# Mutational study of a minibinder against chloramphenicol acetyltransferase

The binder covers a largely helical surface near the C-terminus of chloramphenicol acetyltransferase from Pseudomonadota, where aliphatic side chains and a tyrosine lie among charged and polar residues. All structures and binding outcomes described here are computed, not measured.

Target sequence: MPHKHQRSTVVGNSPVSVGRFTYGYDNINIREWGEGAPLSIGAFCSIGSSIKIFLGGNHRSDWITTFPFGHIYQHDLGGQNITGHPASKGGVEIGNDVWIGEGATIMSGIKIGNGAIIAANATVTKNVDHYSIAGGNPASLIKKRFNEKIIELLLKLSWWDLPLENIKVVMPILSDAPNIATLKALLEIYRQ

Starting binder: MLEEKLKVALIQAAMFELFGISPAPENVKKKDGYYYFKIKGEKYRISVKEIDKRYDKLMKKIS

Here is the predicted structure of the unmutated complex.
Amino acid sequence: MPHKHQRSTVVGNSPVSVGRFTYGYDNINIREWGEGAPLSIGAFCSIGSSIKIFLGGNHRSDWITTFPFGHIYQHDLGGQNITGHPASKGGVEIGNDVWIGEGATIMSGIKIGNGAIIAANATVTKNVDHYSIAGGNPASLIKKRFNEKIIELLLKLSWWDLPLENIKVVMPILSDAPNIATLKALLEIYRQ
Amino acid sequence: MLEEKLKVALIQAAMFELFGISPAPENVKKKDGYYYFKIKGEKYRISVKEIDKRYDKLMKKIS
Repeated sequence: MPHKHQRSTVVGNSPVSVGRFTYGYDNINIREWGEGAPLSIGAFCSIGSSIKIFLGGNHRSDWITTFPFGHIYQHDLGGQNITGHPASKGGVEIGNDVWIGEGATIMSGIKIGNGAIIAANATVTKNVDHYSIAGGNPASLIKKRFNEKIIELLLKLSWWDLPLENIKVVMPILSDAPNIATLKALLEIYRQ
Repeated sequence: MLEEKLKVALIQAAMFELFGISPAPENVKKKDGYYYFKIKGEKYRISVKEIDKRYDKLMKKIS
């Protein structure tokens, strides 16, 4: 179903929210094991096929064993009182106007900034800043999409939060290369 | 064109301030020296000259 509006649901114990006009949410294999870490996805995101997002399932690398005795076969092995394994590094926060390429994997606790691009098949193990392109396994910064002044103006404008009728006016401007004077004009018009 | 779009945006901002509603851009029509639009089913107009004046002020402010 098309997602013209913000929606919320729960997957297992994990709250999930998806902003308006984001498409491809159904392409996400959400991986959680009852830890309750949330997933939030902003507005106007483009989500590719075969995406995997982890909200937990972290095994302890700092314990003698990585085997989760308190979670698997606890009755057979006497682990009913063992806690803290597996764990979560926290929920995943995906900003607005994000493009996630086909086959990408996002680990628990990751924040992906507004306007970011996640290249196809990337494995995101560290936060991705606003308007950054990340790729590879492990993913690293490929480049910033724009210079710092343009990024500053775009974040202040936050066009994805404007009323729909305002977005209809600015949409042709957004569908072109950024221009500092134009962005300043939009800020003055819509954000004063 | 960009200038025209910014002028429609100026109309939207003014009407949002007055009525809490921005007119849909497809309902803003420019004809015979006026912009015509609807708010809550009521018809309104504003002169092109008035909007041009506001546009010039905007461009000076951001220069």

Residues numbered up to 63 belong to the binder, and all higher numbers to the target. The binder meets this surface with its first helix, the loop that follows, and the end of its second helix. Each mutant is made from and compared with the running best, initially the starting design.

## 1. Positions 12, 13 and 26

The first mutant has glycine in place of Gln12, glutamate in place of Ala13 and glutamine in place of Glu26. In the first helix, Gln12 lies against Asn166 and Val169 and hydrogen-bonds to Tyr190 and the Glu165 backbone, while Ala13 grazes Ile189. In the loop, Glu26 pairs with Lys168 but sits near the like-charged Glu165.

The ranking hardly moves, so the starting design stays. Positions 12 and 26 lose their contacts, as do Ala9 and Ser22. Glu13 hydrogen-bonds to Asn166 and meets Ile189, which may compensate.

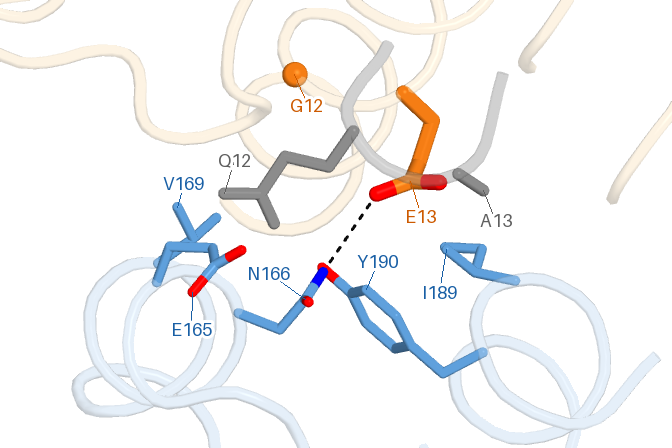
Glycine in place of Gln12 and glutamate in place of Ala13, with old side chains gray, new ones orange, and target residues including Asn166, Ile189 and Tyr190 blue. These views use one predicted model apiece and draw its polar contacts as dashes; the description keeps to bonds found in a majority of the models.

## 2. Position 2

Glutamine stands in place of Leu2, which rests on Ile173 and Thr182 at the start of the first helix. The mutant ranks lower and is dropped. No reliable complex is predicted; lost nonpolar contact may matter in this background.

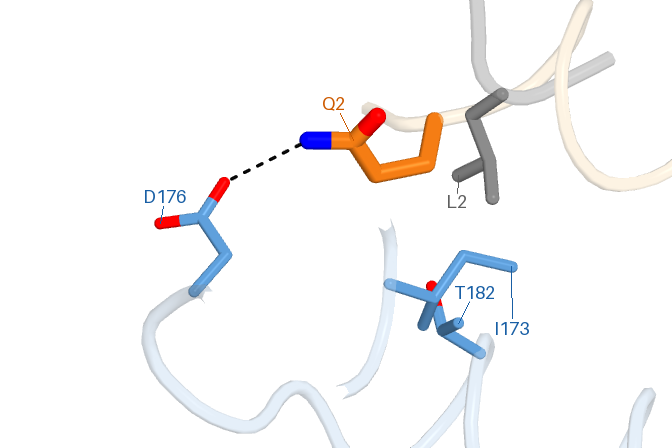
Glutamine in place of Leu2, beside target Ile173, Asp176 and Thr182.

## 3. Positions 2, 6 and 25

This mutant combines serine in place of Leu2, isoleucine in place of Leu6 and alanine in place of Pro25. Leu2 touches Ile173 and Thr182; Leu6, a turn along, touches Ala185 and Leu186; and the loop's Pro25 covers Glu165, Lys168 and Val169.

The modelled interaction is about as strong as before, and nothing is carried forward. All three positions lose contact, although Ile6 keeps Ala185. Gains elsewhere, including a salt bridge from Lys5 to Asp176, may balance this.

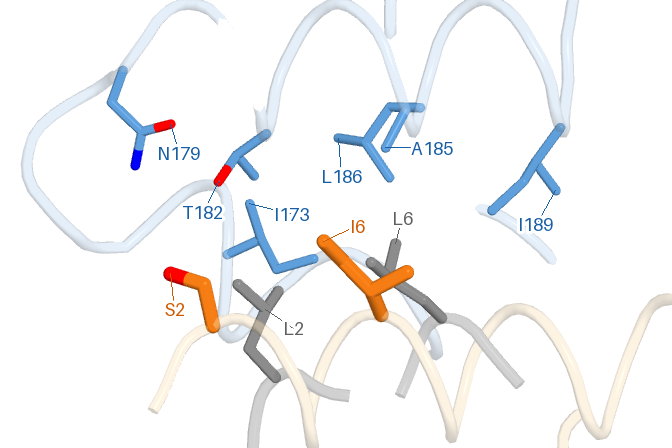
Isoleucine in place of Leu6 and serine in place of Leu2, with target Ile173, Thr182, Ala185 and Leu186.

## 4. Positions 6, 9 and 22

Tyrosine in place of Leu6 accompanies methionine in place of Ala9 and asparagine in place of Ser22. Leu6 contacts Ala185 and Leu186, Ala9 faces Ile189 and Tyr190 from the same helix, and Ser22 hydrogen-bonds to Asn166 from the loop.

The combination is computed to be unfavorable and is set aside. Its placement is uncertain. Larger side chains may crowd the helix face, but no single mutation can be blamed.

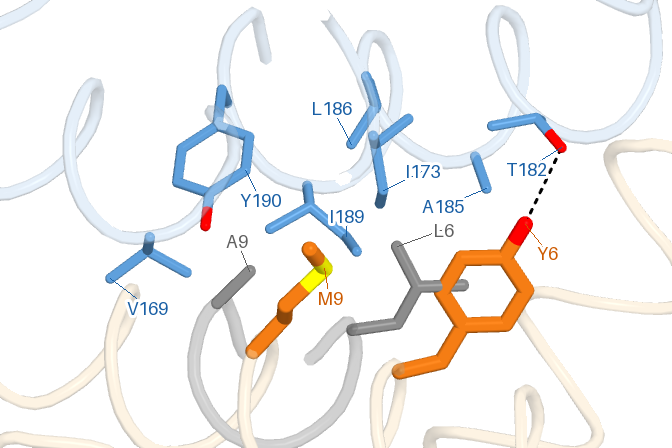
Methionine in place of Ala9 and tyrosine in place of Leu6, with target Ala185, Leu186, Ile189 and Tyr190.

## 5. Position 10

The first helix receives tryptophan in place of Leu10, which leans on Ile189. The mutant ranks far lower and is discarded. No dependable binding mode emerges, perhaps because the indole ring is too bulky for a space that accommodates leucine.

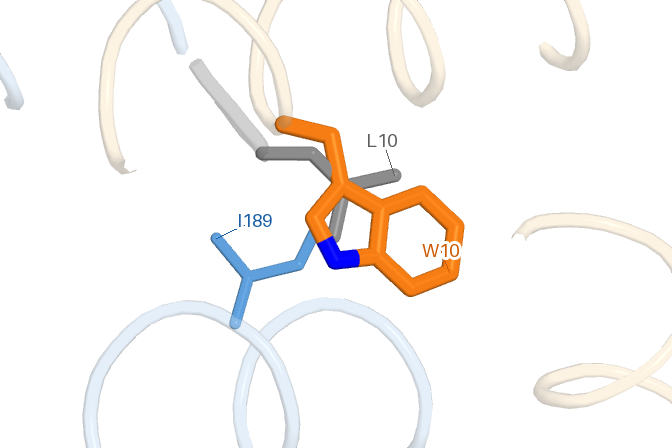
Tryptophan in place of Leu10, next to target Ile189.

## 6. Positions 9, 22 and 24

Here glutamate is in place of Ala9, histidine in place of Ser22 and asparagine in place of Ala24. Ala9 adjoins Ile189 and Tyr190, Ser22 hydrogen-bonds to Asn166, and the loop's Ala24 brushes Glu165.

The modelled interaction gets much weaker, and the starting design remains. The binder cannot be placed with confidence. Burying a charge at position 9 is one plausible cost, though the loop mutations may contribute.

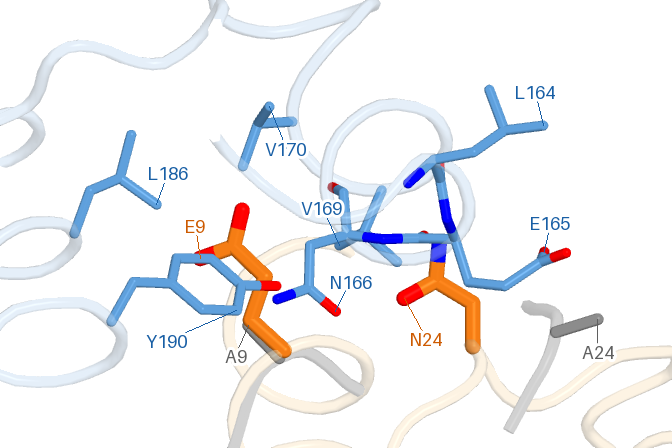
Glutamate in place of Ala9 and asparagine in place of Ala24, overlaid on the earlier pose with target Glu165, Val169 and Tyr190.

## 7. Position 61

The second helix takes methionine in place of Lys61, which lies along Glu188 and forms a salt bridge with it. The mutation is computed to be about neutral and is not kept. Met61 still rests against Glu188, suggesting that the charge pair adds little, as is common for exposed salt bridges.

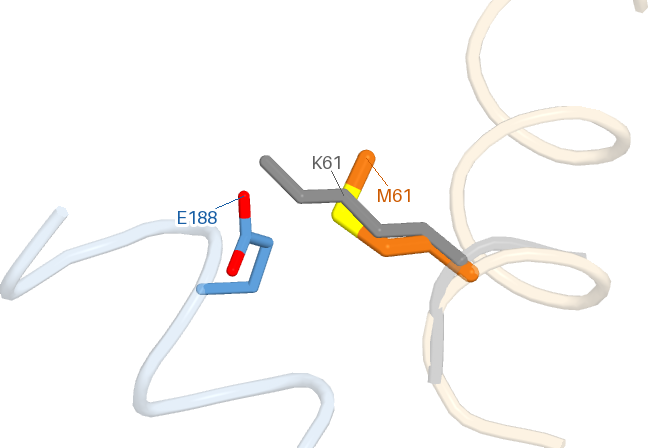
Methionine in place of Lys61, beside target Glu188.

## 8. Position 12

Histidine appears in place of Gln12, which contacts Asn166 and Val169 and hydrogen-bonds to Tyr190 and the Glu165 backbone. The modelled interaction gets much stronger, making this the running best.

His12 gives up the bond to Glu165 but keeps the other partners. The Ala24 backbone now bonds to Glu165, Leu6 reaches Ile173 and Ile62 reaches Ala181, while Ala9, Ser22 and Pro25 shed contacts. The ring probably suits this partly polar site by combining hydrogen bonding with a flat surface and less flexibility than glutamine.

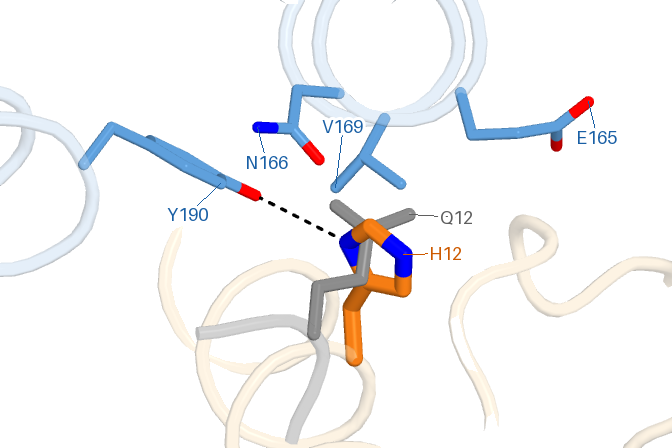
Histidine in place of Gln12, among target Glu165, Asn166, Val169 and Tyr190.

## 9. Position 24

Asparagine is now tested alone in place of Ala24, whose backbone bonds to Glu165. The mutation is computed to be strongly unfavorable and is rejected. Asn24 retains that bond and adds contact with Lys168 and Val169, so the contacts do not explain the decline. Partial burial of an unpaired amide might.

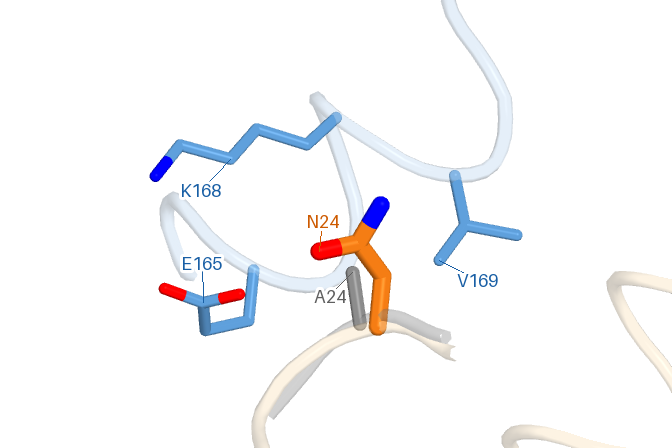
Asparagine in place of Ala24, with target Glu165, Lys168 and Val169.

## 10. Position 23

The loop takes asparagine in place of Pro23, which only skims Glu165. This mutant ranks higher and becomes the running best. Asn23 is equally peripheral, but His12 now packs against Tyr190 besides bonding to it. Releasing proline's backbone constraint may let the neighboring interface settle.

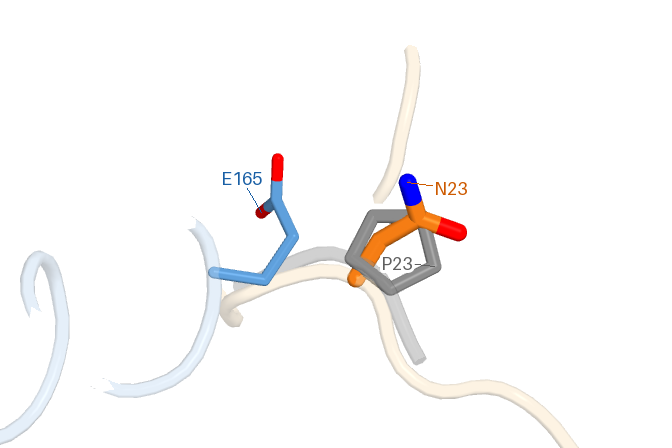
Asparagine in place of Pro23, near target Glu165.

## 11. Position 2

Glutamine in place of Leu2 returns, now alongside His12 and Asn23, with the leucine still contacting Ile173 and Thr182. The ranking is essentially unchanged, so leucine stays. Gln2 makes only glancing contacts, while Leu6 gains Thr182 and Leu186. That compensation may explain why the earlier penalty disappears.

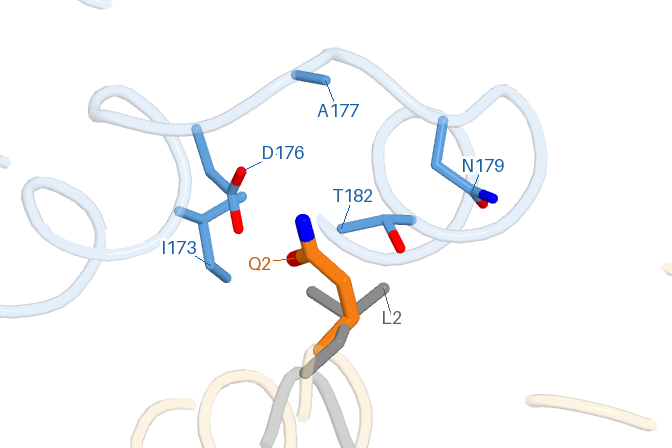
Glutamine in place of Leu2, with target Ile173, Asp176, Ala177 and Thr182.

## 12. Positions 10, 12 and 62

The mutations are alanine in place of Leu10, arginine in place of His12 and serine in place of Ile62. Leu10 meets Ile189; His12 engages Asn166, Val169 and Tyr190; and Ile62, in the second helix, covers Ala181, Lys184 and Ala185.

The mutant ranks far lower and is abandoned. It has no well-defined position on the target. Trimming two hydrophobic side chains and losing the histidine ring could each contribute.

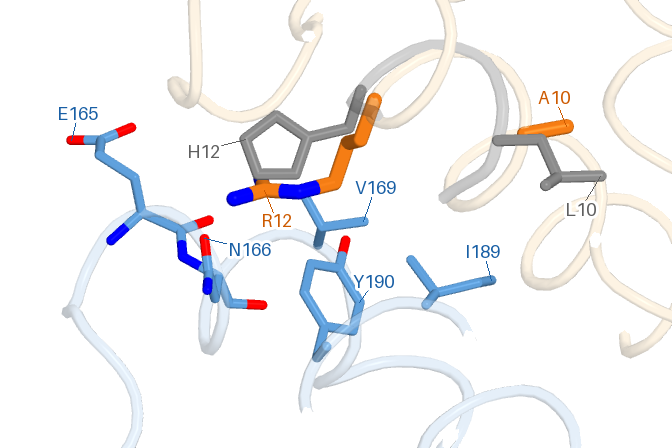
Arginine in place of His12 and alanine in place of Leu10, overlaid on the earlier pose with target Asn166, Val169, Ile189 and Tyr190.

## 13. Position 38

Isoleucine sits in place of Lys38, a second-strand residue with no persistent target contact. The modelled interaction stays about level, and the running best is unchanged. Ile38 does not engage the target either, which probably explains the indifference.

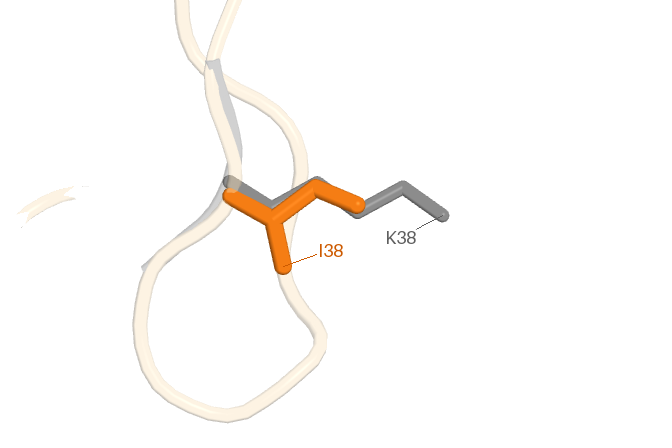
Isoleucine in place of Lys38, with no target residue near enough to draw.

## 14. Positions 5, 10 and 12

The first helix carries leucine in place of Lys5 and tryptophan in place of both Leu10 and His12. Lys5 lies on Pro172 and Ile173, Leu10 on Ile189, and His12 on Asn166, Val169 and Tyr190.

Together these are computed to be highly unfavorable, and none is retained. No trustworthy arrangement is found. Trp10 was damaging alone and may suffice here, leaving the other mutations hard to judge.

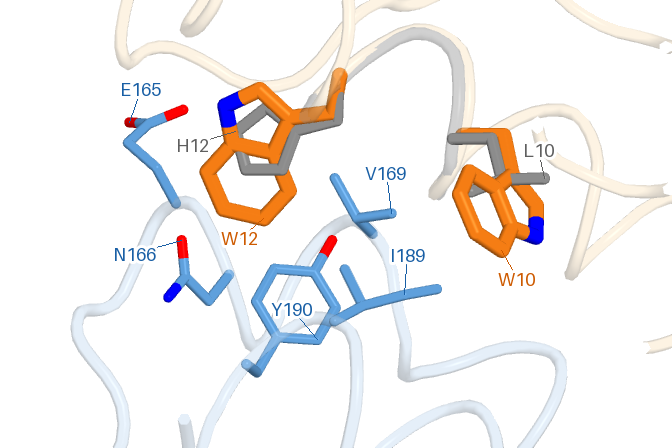
Tryptophan in place of His12 and Leu10, overlaid on the earlier pose with target Asn166, Val169, Ile189 and Tyr190.

## 15. Positions 6, 9 and 12

Isoleucine in place of Leu6 joins valine in place of Ala9 and glycine in place of His12. Leu6 touches Ile173 and Ala185, Ala9 touches Tyr190, and His12 contacts Asn166, Val169 and Tyr190.

The modelled interaction gets far weaker, and the mutant is dropped. Ile6 keeps only Ala185, Val9 shifts to Ile173 and Leu186, and Gly12 scarcely reaches Val169. Loop contacts rearrange, and Ala24 loses its hydrogen bond. Removing histidine is a likely cause, although all three replacements also favor helices less.

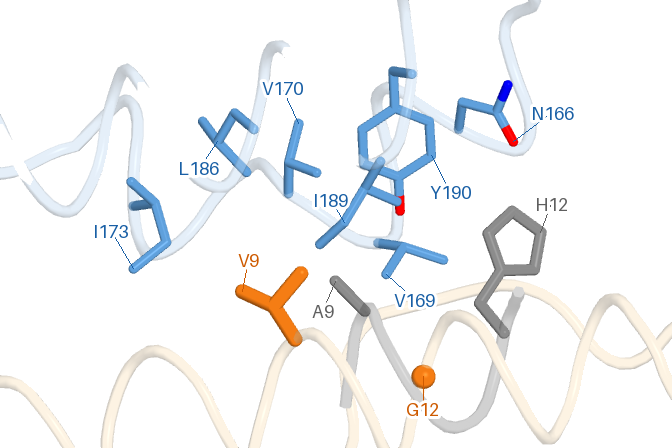
Valine in place of Ala9 and glycine in place of His12, with target Val169, Ile173, Leu186 and Tyr190.

## 16. Position 24

Arginine stands in place of Ala24, which bonds through its backbone to Glu165 and now touches Lys168. The mutant ranks lower, so alanine remains. Arg24 keeps both contacts and forms a salt bridge with Glu165, but brings positive charge near Lys168, while His12 loses its packing against Tyr190. These costs may outweigh the new ion pair.

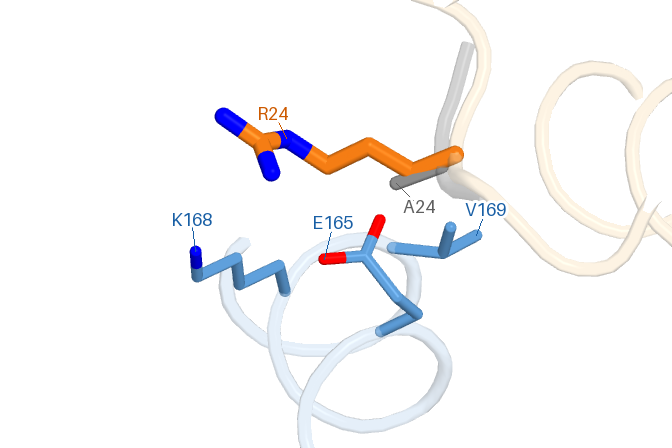
Arginine in place of Ala24, with target Glu165, Lys168 and Val169.

## 17. Positions 2, 19 and 62

This mutant has glutamine in place of Leu2, lysine in place of Phe19 and valine in place of Ile62. Leu2 contacts Ile173 and Thr182; Phe19, in the first helix, has no stable target partner; and Ile62 covers Ala181, Lys184 and Ala185.

The set is computed to be favorable and is adopted. Gln2 hydrogen-bonds to the Ala177 backbone, Lys19 stays unengaged, and Val62 retains Lys184 and Ala185. Met59 takes over Ala181, and Leu6 gains Thr182 and Leu186. Neighbors appear to replace lost contacts, but no individual mutation can be credited.

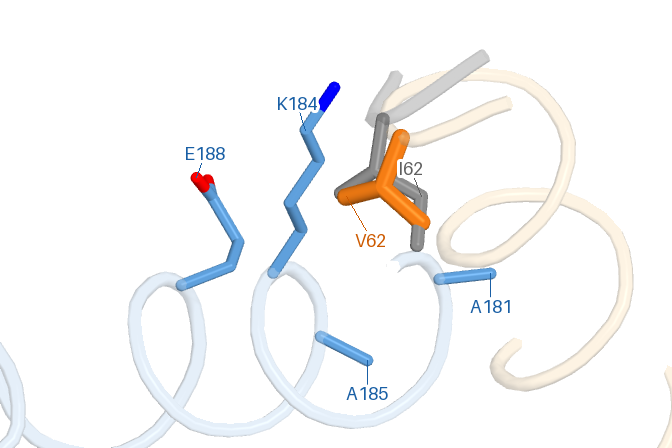
Valine in place of Ile62, with target Ala181, Lys184, Ala185 and Glu188.

## The resulting design and what the target favors

Mutant 17 is the best overall, differing from the start by Gln2, His12, Lys19, Asn23 and Val62. It ranks far higher than the starting design, with a confidently predicted interface.

Final sequence: MQEEKLKVALIHAAMFELKGISNAPENVKKKDGYYYFKIKGEKYRISVKEIDKRYDKLMKKVS

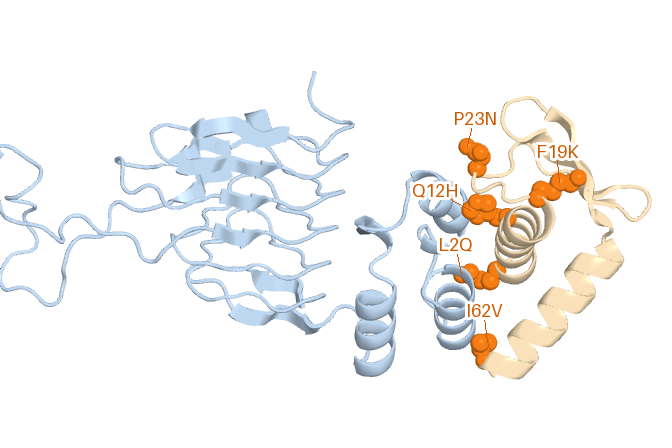
The final complex, with the target pale blue, the binder pale orange, and side chains that differ from the start as orange spheres.

The predictions favor histidine at position 12, fitted against the target's Asn166, Val169 and Tyr190 and hydrogen-bonded to the tyrosine. Aliphatic side chains of modest size carry the nonpolar contact: Leu6 on Ile173, Thr182, Ala185 and Leu186, Ala9 on Tyr190, Leu10 and Leu58 on Ile189, and Met59 and Val62 around Ala181 and Ala185. The loop fares best with alanine at 24, its backbone bonded to Glu165, and asparagine rather than proline at 23.

Lys5 pairs with Asp176 and Lys61 with Glu188, although the charge at 61 appears dispensable, and the value of glutamine at 2 depends on its background. The predictions argue against tryptophan at 10 and asparagine or arginine at 24, even where these add contacts. Less directly, the combined mutants caution against enlarging Ala9 or replacing His12.